# Editing a minibinder against a mitochondrial protein

Our target was a protein, or possibly one domain of it, listed under the name "Mitochondrion, complete genome".

Target sequence: MHITLVLRSYDRSSLTKAVKLLCFLGHSLQTKTCQTWALSLHPLPTKVKKYTLLRSPHIDKKSREQIELKTYQKAIHIKNIQDKKTFLGFLHLVKLVHLDGVQCKCTFEAHTSL

Starting minibinder: GDKVLRITIYFDEDENGQVIIELIIILRIRDDDDGDDEIEIYLQITIVFNDDDGSREARELIRKARDALFDFAIRVLEAFLN

This is the structural model for those sequences.
């Protein structure tokens, strides 16, 4: 079983706090249940989208504004989850965590034997 | 047979206040007999909130929808692991 969390935010500080919180929860649960999870943090490329403001009433050549919308993102991978109770417990924690200004994509994958 | 369950929950809010909540469940089952047959069950739920003005009522509805999709995903995963 494994979990992938992709966190995105327009605010780098909020993203850093969210990542630290989720990593702390993952490590804490791993320690309390004596699990050997492989928790890893992966940097992801910052997405940049540029917009030109067309509604400015200003005639000044510098009144044409471009706004950059930067989306910071990081991924947390949790692999080698063997205990189903602990796995479901972490998912309940992820559900309860409030991540102000942070978008989260959660992917859960489970296998039966090969 | 091999069974693989993948569940994705996605939450996105754009600069215009549109909120998208999406649940995707994919179950793949490989037949043990010959390995030629593969069954895929695909479920997608997409909830779109337009013109979210940040009111308390709108935020509460969005939160309830997210929580409901999370709860459903957890129940599906519990059934798969049993």
């Amino acid at each position: 079983m494994h979990i992938t969390l992709v966190l995105r935010s327009y605010d780098r500080s909020s993203l850093t706090k969210a990542v630290k919180l989720l990593c702390f929860l993952g490590h804490s649960l791993q320690t309390k249940t004596c699990q050997t999870w492989a928790l890893s943090l992966h940097p992801l490329p910052t997405k940049v989208k540029k917009y030109t403001l067309l509604r400015s009433p200003h005639i000044d050549k510098k009144s044409r504004e471009q706004i950059e919308l930067k989306t910071y993102q990081k991924a947390i991978h949790i692999k080698n989850i063997q205990d189903k109770k602990t796995f479901l417990g972490f998912l309940h924690l992820v559900k309860l965590v409030h991540l102000d200004g942070v978008q989260c994509k959660c992917t859960f994958e489970a296998h039966t034997s090969l | 047979g091999d069974k693989v369950l993948r569940i994705t929950i996605y939450f996105d809010e754009d600069e215009n206040g549109q909120v998208i909540i999406e649940l995707i469940i994919i179950l793949r089952i490989r037949d043990d007999d010959d390995g030629d047959d593969e069954i895929e069950i695909y479920l997608q739920i997409t909830i779109v909130f337009n013109d979210d003005d940040g009111s308390r009522e709108a935020r509460e509805l969005i939160r309830k929808a997210r929580d409901a999709l999370f709860d459903f995903a957890i129940r599906v995963l519990e059934a798969f692991l049993n």

Every structure and binding outcome here came from a computer prediction, and none was measured in an experiment.

## Step 1: F70Y, I74R and N82Q

We began with F70Y and I74R in the binder's first helix and N82Q at its tail, which together left predicted binding about where it was. The comparison was with the starting design, our initial reference, meaning the best design so far.

Binder Phe70 had rested against the target's Val94, Lys95 and Phe108. Tyrosine kept Val94 and Lys95 but exchanged Phe108 for Leu91. Binder position 74 shifted from target His92 to Leu91, while position 82 only grazed target Lys84 with either side chain. Binder Leu81 also lost touch with target Phe87. These more polar helix residues seem to have traded contacts without a net gain, and we kept the reference.

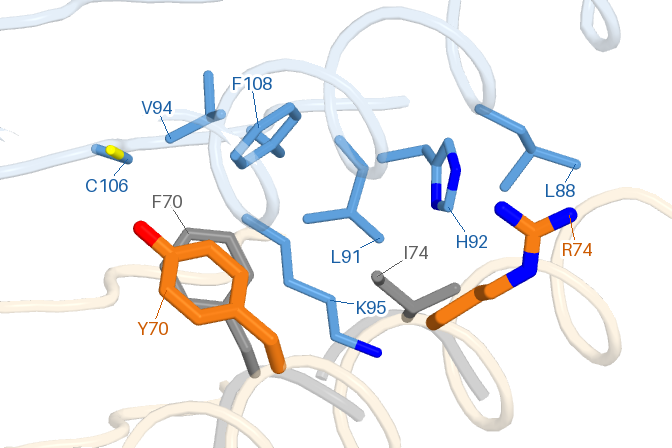
F70Y and I74R near target Leu91, His92, Val94, Lys95 and Phe108, with old side chains in gray, new ones in orange and target residues in blue. Only one of the repeated predictions is pictured each time, with dashes for its possible hydrogen bonds; the text follows the consensus of the predictions, so the two can differ.

## Step 2: L5I, Y10E and F70M

Next came L5I and Y10E in the binder's first strand, along with F70M in the helix. Predicted binding hardly moved.

This strand paired with a target strand through backbone hydrogen bonds. Binder Ile5 kept its bond to target Ala110 and added packing there. Glu10 stayed against target Lys105 and formed a salt bridge with target Arg8, while Met70 reached the same partners as phenylalanine had.

However, binder Phe11 and Glu13 lost their backbone bonds to target Cys104 and Gln103, and binder Val4 left target Glu109. Looser strand pairing may have canceled the gains. None of these edits went forward.

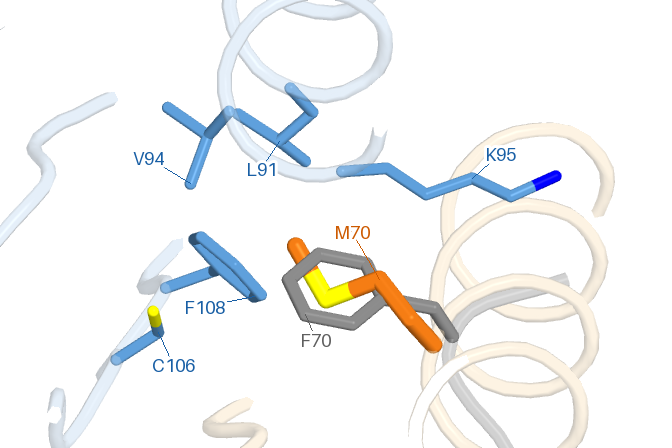
F70M beside target Leu91, Val94, Lys95, Cys106 and Phe108.

## Step 3: V4I

The single strand edit V4I was predicted to neither strengthen nor weaken binding appreciably. Binder Val4 lay against the target's Glu109 and His111, and so did isoleucine. Both side chains are branched near the backbone and suit a strand, and the extra carbon found no new partner. Farther away, binder Glu15 lost a hydrogen bond to target Tyr51. Valine stayed.

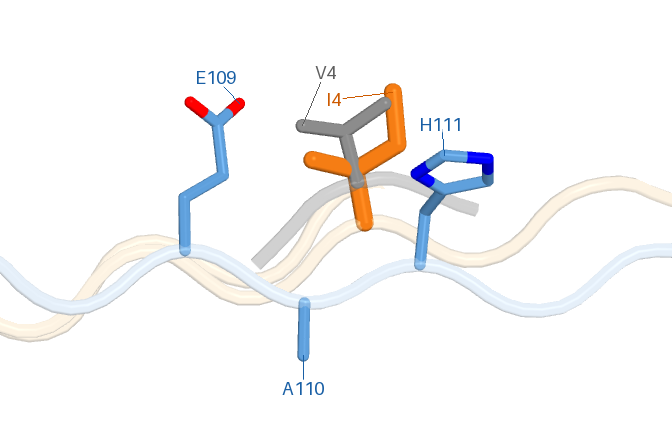
V4I alongside target Glu109, Ala110 and His111.

## Step 4: I7W

I7W, in the middle of the same strand, was predicted to destabilize the complex severely. Binder Ile7 had done double duty, bonding to the backbone of target Phe108 and packing against that residue. With tryptophan, the model could not place the binder reliably, so there were no trustworthy new contacts to inspect.

A reasonable inference is that the large indole ring did not fit where strand pairing held the chains close together. We retained isoleucine.

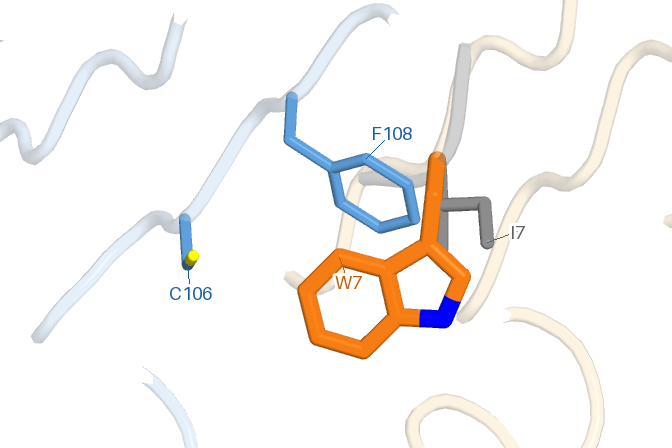
I7W with target Cys106 and Phe108.

## Step 5: R66W

With R66W, in the binder's helix, the prediction was for stronger binding. Binder Arg66 had donated a hydrogen bond to the backbone of target Lys95, whereas tryptophan only brushed that residue. Binder Phe70 gained packing against target Leu91, and binder Leu81 lost target Phe87.

Those contacts do not readily explain the gain. Tryptophan may have helped the helix settle, or removing a positive charge near a lysine may have helped. This design became the reference.

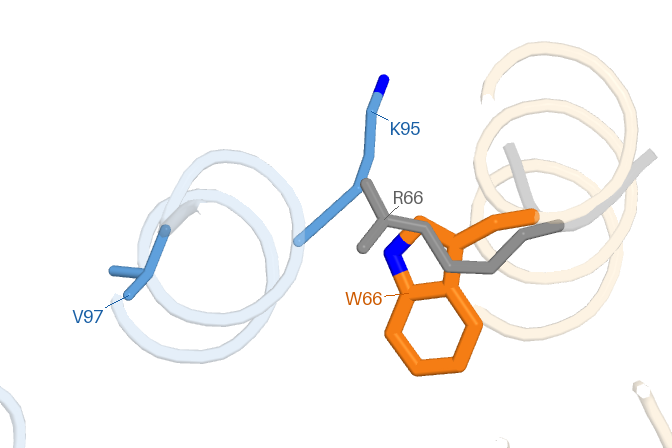
R66W next to target Lys95 and Val97.

## Step 6: F80L and L81F

Swapping two neighbors at the end of the helix, F80L and L81F, was predicted to weaken binding. Binder Phe80 had covered the target's Ala110, His111 and Thr112, but leucine reached only Thr112. At binder position 81, phenylalanine kept target Met1 and Lys84 and added Phe87, Leu88 and Ala110.

So a wider reach at one position did not make up for the swap as a whole. Perhaps the ring was needed at 80 to cover the target strand, or perhaps it crowded the target at 81. We could not separate the two, and both were dropped.

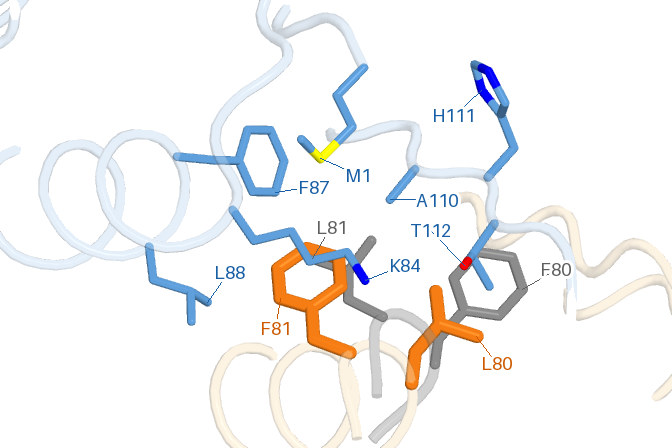
L81F and F80L among target Met1, Lys84, Phe87, Leu88, Ala110, His111 and Thr112.

## Step 7: R63S and D67E

The helix edits R63S and D67E made no real difference to the predicted stability of the complex. Binder Arg63 had a hydrogen bond to target His98, and the short serine made no lasting contact. At binder position 67, glutamate skimmed target Lys95 just as aspartate had.

That suggests the bond to His98 was dispensable, and that lengthening the acid was not enough to engage the lysine. The reference stood.

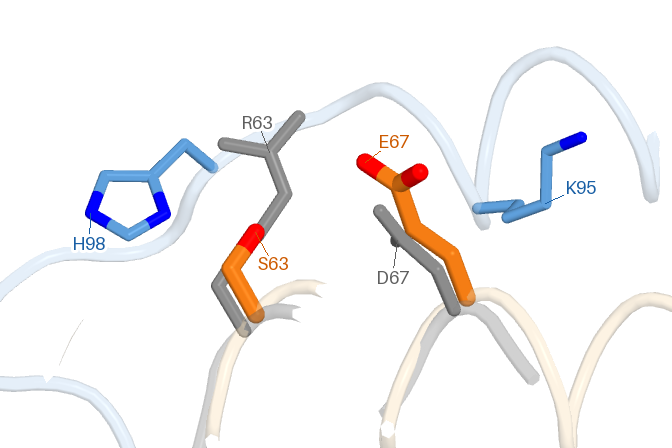
R63S and D67E near target Lys95 and His98.

## Step 8: I74Y and F80L

Combining I74Y with F80L in the helix was predicted to diminish binding sharply. Binder Ile74 had sat against target Leu91 and His92, while tyrosine lay against Leu88 and Leu91. Leu80 held no steady contact with the target.

Binder Leu77 and Leu81 picked up target Leu91 and Phe87, respectively, but binder Ile7 and Ile9 both lost their packing on target Phe108. The bulky tyrosine may have shifted the helix and disturbed the hydrophobic center of the interface. F80L had now appeared in two designs with weaker predicted binding, though never alone. We discarded the pair.

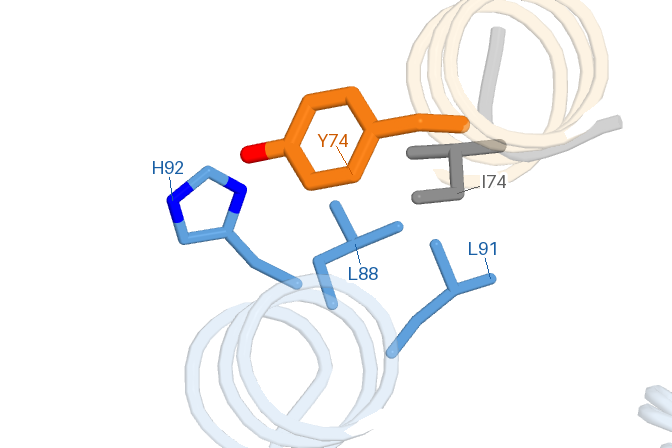
I74Y against target Leu88, Leu91 and His92.

## Step 9: I9V and D67Q

Predicted binding strengthened when we paired I9V in the strand with D67Q in the helix. Binder Val9 preserved the backbone bond to target Cys106 but gave up isoleucine's packing on Phe108. Binder Gln67 settled against target Lys95, which aspartate had only skimmed.

Around them, binder Phe11 gained contact with target Gln103, Trp66 with target Cys104, and Phe70 with target Cys106. A smaller residue at 9 may have let the helix approach the target strand, or glutamine may have seated it better. Both edits entered the reference.

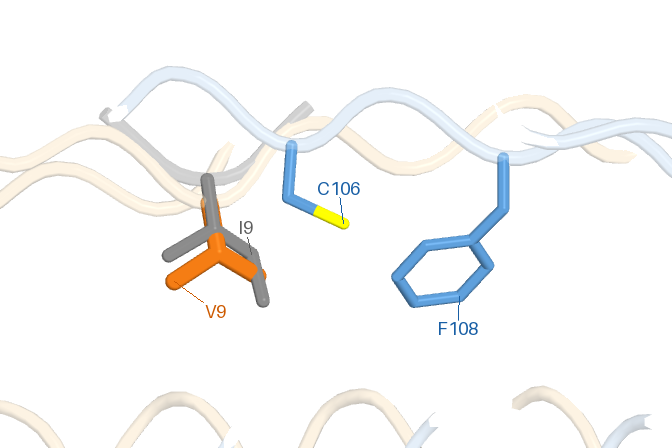
I9V beside target Cys106 and Phe108.

## Step 10: G1H, K3R and L77M

G1H and K3R at the start of the strand, together with L77M in the helix, were predicted to boost binding. Binder Gly1 had only loosely touched the target's tail, while His1 made a backbone bond with target Leu114. Arg3 kept the backbone pairing with target Thr112, added another hydrogen bond to it and leaned on Leu114.

Binder Met77 retained leucine's partners, target Phe87, Leu88 and Phe108, and extended to Glu109 and Ala110. Binder Val9 now reached target Phe108, and Leu81 regained target Phe87. Longer strand pairing and a flexible hydrophobic side chain spanning the target's helix and strand are both plausible contributors. All three edits were carried forward.

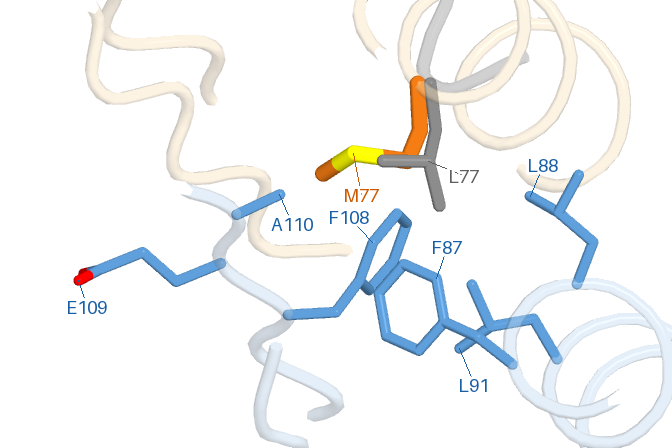
L77M among target Phe87, Leu88, Leu91, Phe108, Glu109 and Ala110.

## Step 11: V4S, Y10S, F11R and I21V

We then made V4S, Y10S and F11R in the first strand and I21V in the second, a set predicted to stabilize the complex. Binder Ser4 kept target His111 but let go of Glu109, and Ser10 stayed against target Lys105 as tyrosine had. Arg11 preserved the backbone pairing with target Cys104 and added a hydrogen bond to the backbone of Val102. Binder position 21 had no persistent target contact before or after.

Replacing greasy side chains near polar target residues may have helped, as may the new bond, but no single edit could be credited. All four joined the reference.

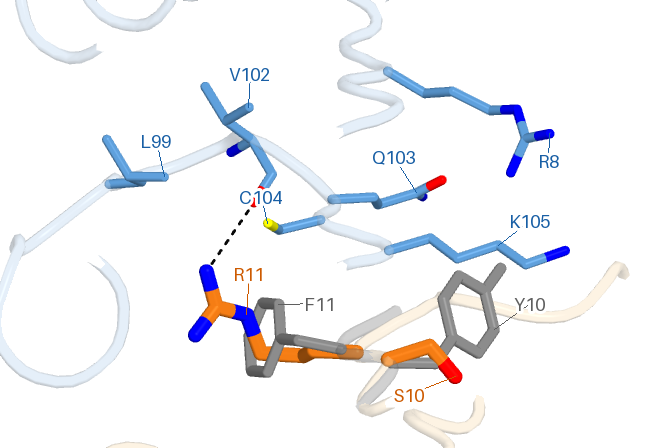
F11R and Y10S near target Arg8, Leu99, Val102, Gln103, Cys104 and Lys105.

## Step 12: R3L and R6Y

For the strand edits R3L and R6Y, predicted binding stayed level. Binder Leu3 kept the backbone pairing with target Thr112 and replaced arginine's additional hydrogen bond with packing on Thr112 and Leu114. Binder position 6 moved from target Thr107 and Glu109 to Glu109 and His111, and Ser4 gained a hydrogen bond to target His111.

This stretch seemed to tolerate quite different side chains while its backbone stayed paired. We kept both arginines.

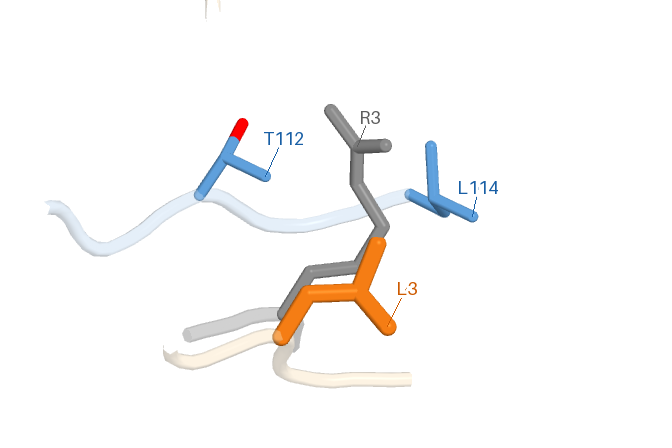
R3L with target Thr112 and Leu114.

## Step 13: H1D

H1D, at the binder's first residue, had little effect on predicted binding. Aspartate made the same backbone bond to target Leu114 as histidine had. Because that bond uses main-chain atoms, the side chain's charge and shape probably mattered little. Histidine remained.

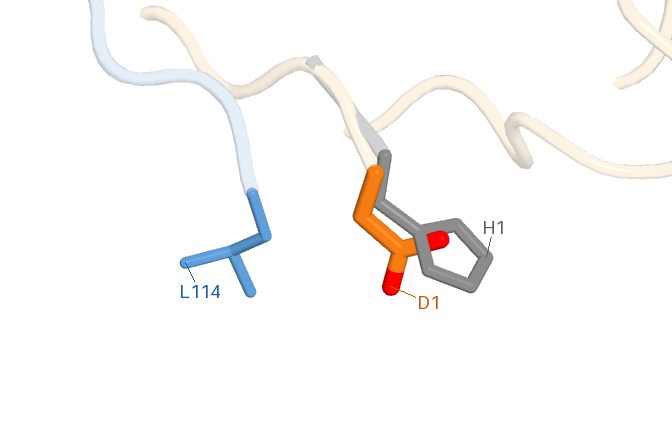
H1D beside target Leu114.

## Step 14: E78D

Shortening a helix residue with E78D left the complex about as stable in the prediction. Binder Glu78 had rested on target Leu88. Aspartate kept that contact and added a salt bridge and a backbone hydrogen bond with target Lys84.

Why did that not pay? Charge pairs at an interface's edge compete with water, and aspartate favors a helix less than glutamate does, so the effects may have balanced. The edit was not adopted.

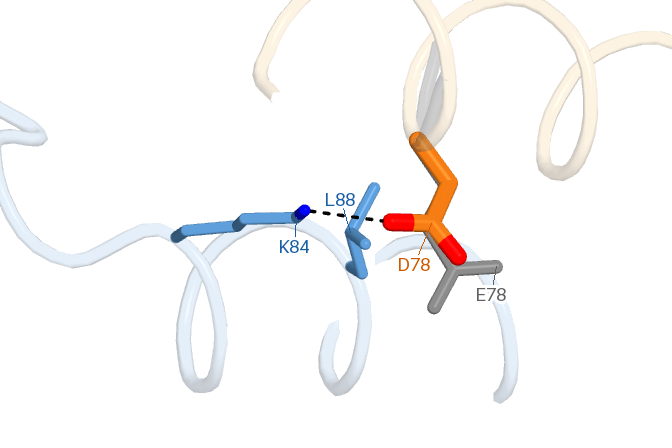
E78D near target Lys84 and Leu88.

## Step 15: D71H

Another helix edit, D71H, was predicted to leave binding essentially unchanged. Binder Asp71 had packed against target Lys95 and formed a salt bridge with it, while histidine offered a hydrogen bond instead. A polar partner for that lysine appeared to be enough, even without a negative charge. We stayed with aspartate.

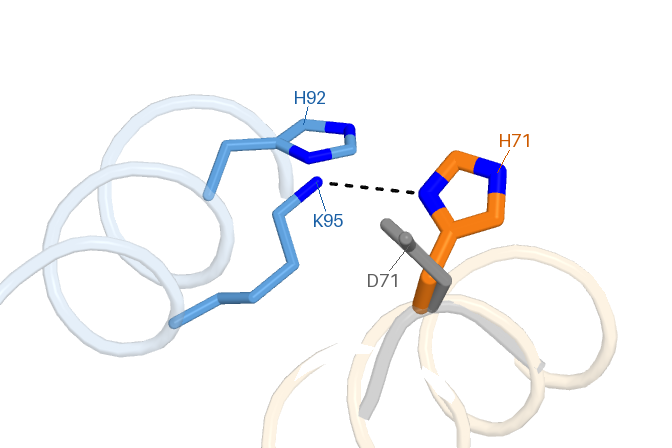
D71H near target His92 and Lys95.

## Step 16: R11V

R11V, in the first strand, produced no clear shift in predicted binding. Binder Val11 lost arginine's bond to the backbone of target Val102, but kept the pairing with Cys104 and packed against it. Binder Val9 lost contact with target Phe108.

Arginine's extra bond therefore looked replaceable, which cautions us against crediting it for the gain in step 11. The reference was unchanged.

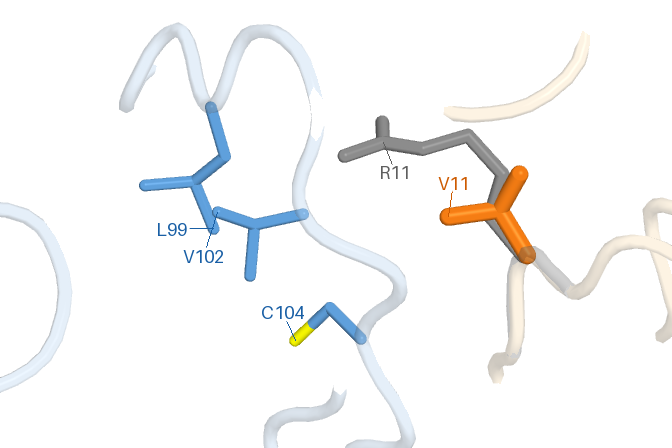
R11V beside target Leu99, Val102 and Cys104.

## The resulting design

The best design overall was the one from step 11, carrying G1H, K3R, V4S, I9V, Y10S, F11R, I21V, R66W, D67Q and L77M. It was predicted to bind far more strongly than the start, with a confidently modelled interface.

Final sequence: HDRSLRITVSRDEDENGQVIVELIIILRIRDDDDGDDEIEIYLQITIVFNDDDGSREARELIRKAWQALFDFAIRVMEAFLN

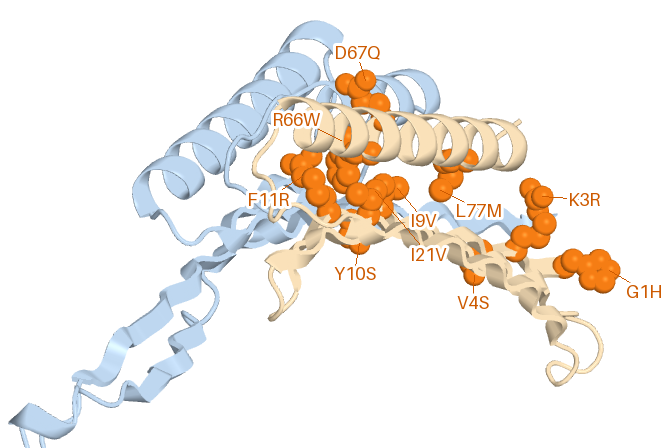
The whole final complex, with the target in pale blue, the binder in pale orange and side chains that differ from the start as orange spheres.

## What this target wants from a binder

The predictions favor a binder strand whose odd positions, 1 through 11, pair with the target backbone from Leu114 to Cys104. Near target Phe108, they favor compact, branched hydrophobic residues: isoleucine at 7 and valine at 9. Binder positions 1, 3, 4, 6, 10 and 11 appear more tolerant.

They also favor a helix that covers the hydrophobic patch of target Phe87, Leu88, Leu91, Val94 and Phe108. In the best design, binder Phe70, Ile74, Met77 and Leu81 did that job, with Phe80 over target Ala110 and Thr112. Around target Lys95, the preferred binder residues were tryptophan at 66, the only edit to improve predicted binding on its own, glutamine at 67 and a polar partner at 71.

The predictions argue against tryptophan at binder position 7, and against leucine at 80 combined with either tyrosine at 74 or phenylalanine at 81. Extra salt bridges at the edge brought no clear predicted gain, so the models favor preserving the strand pairing and hydrophobic fit first.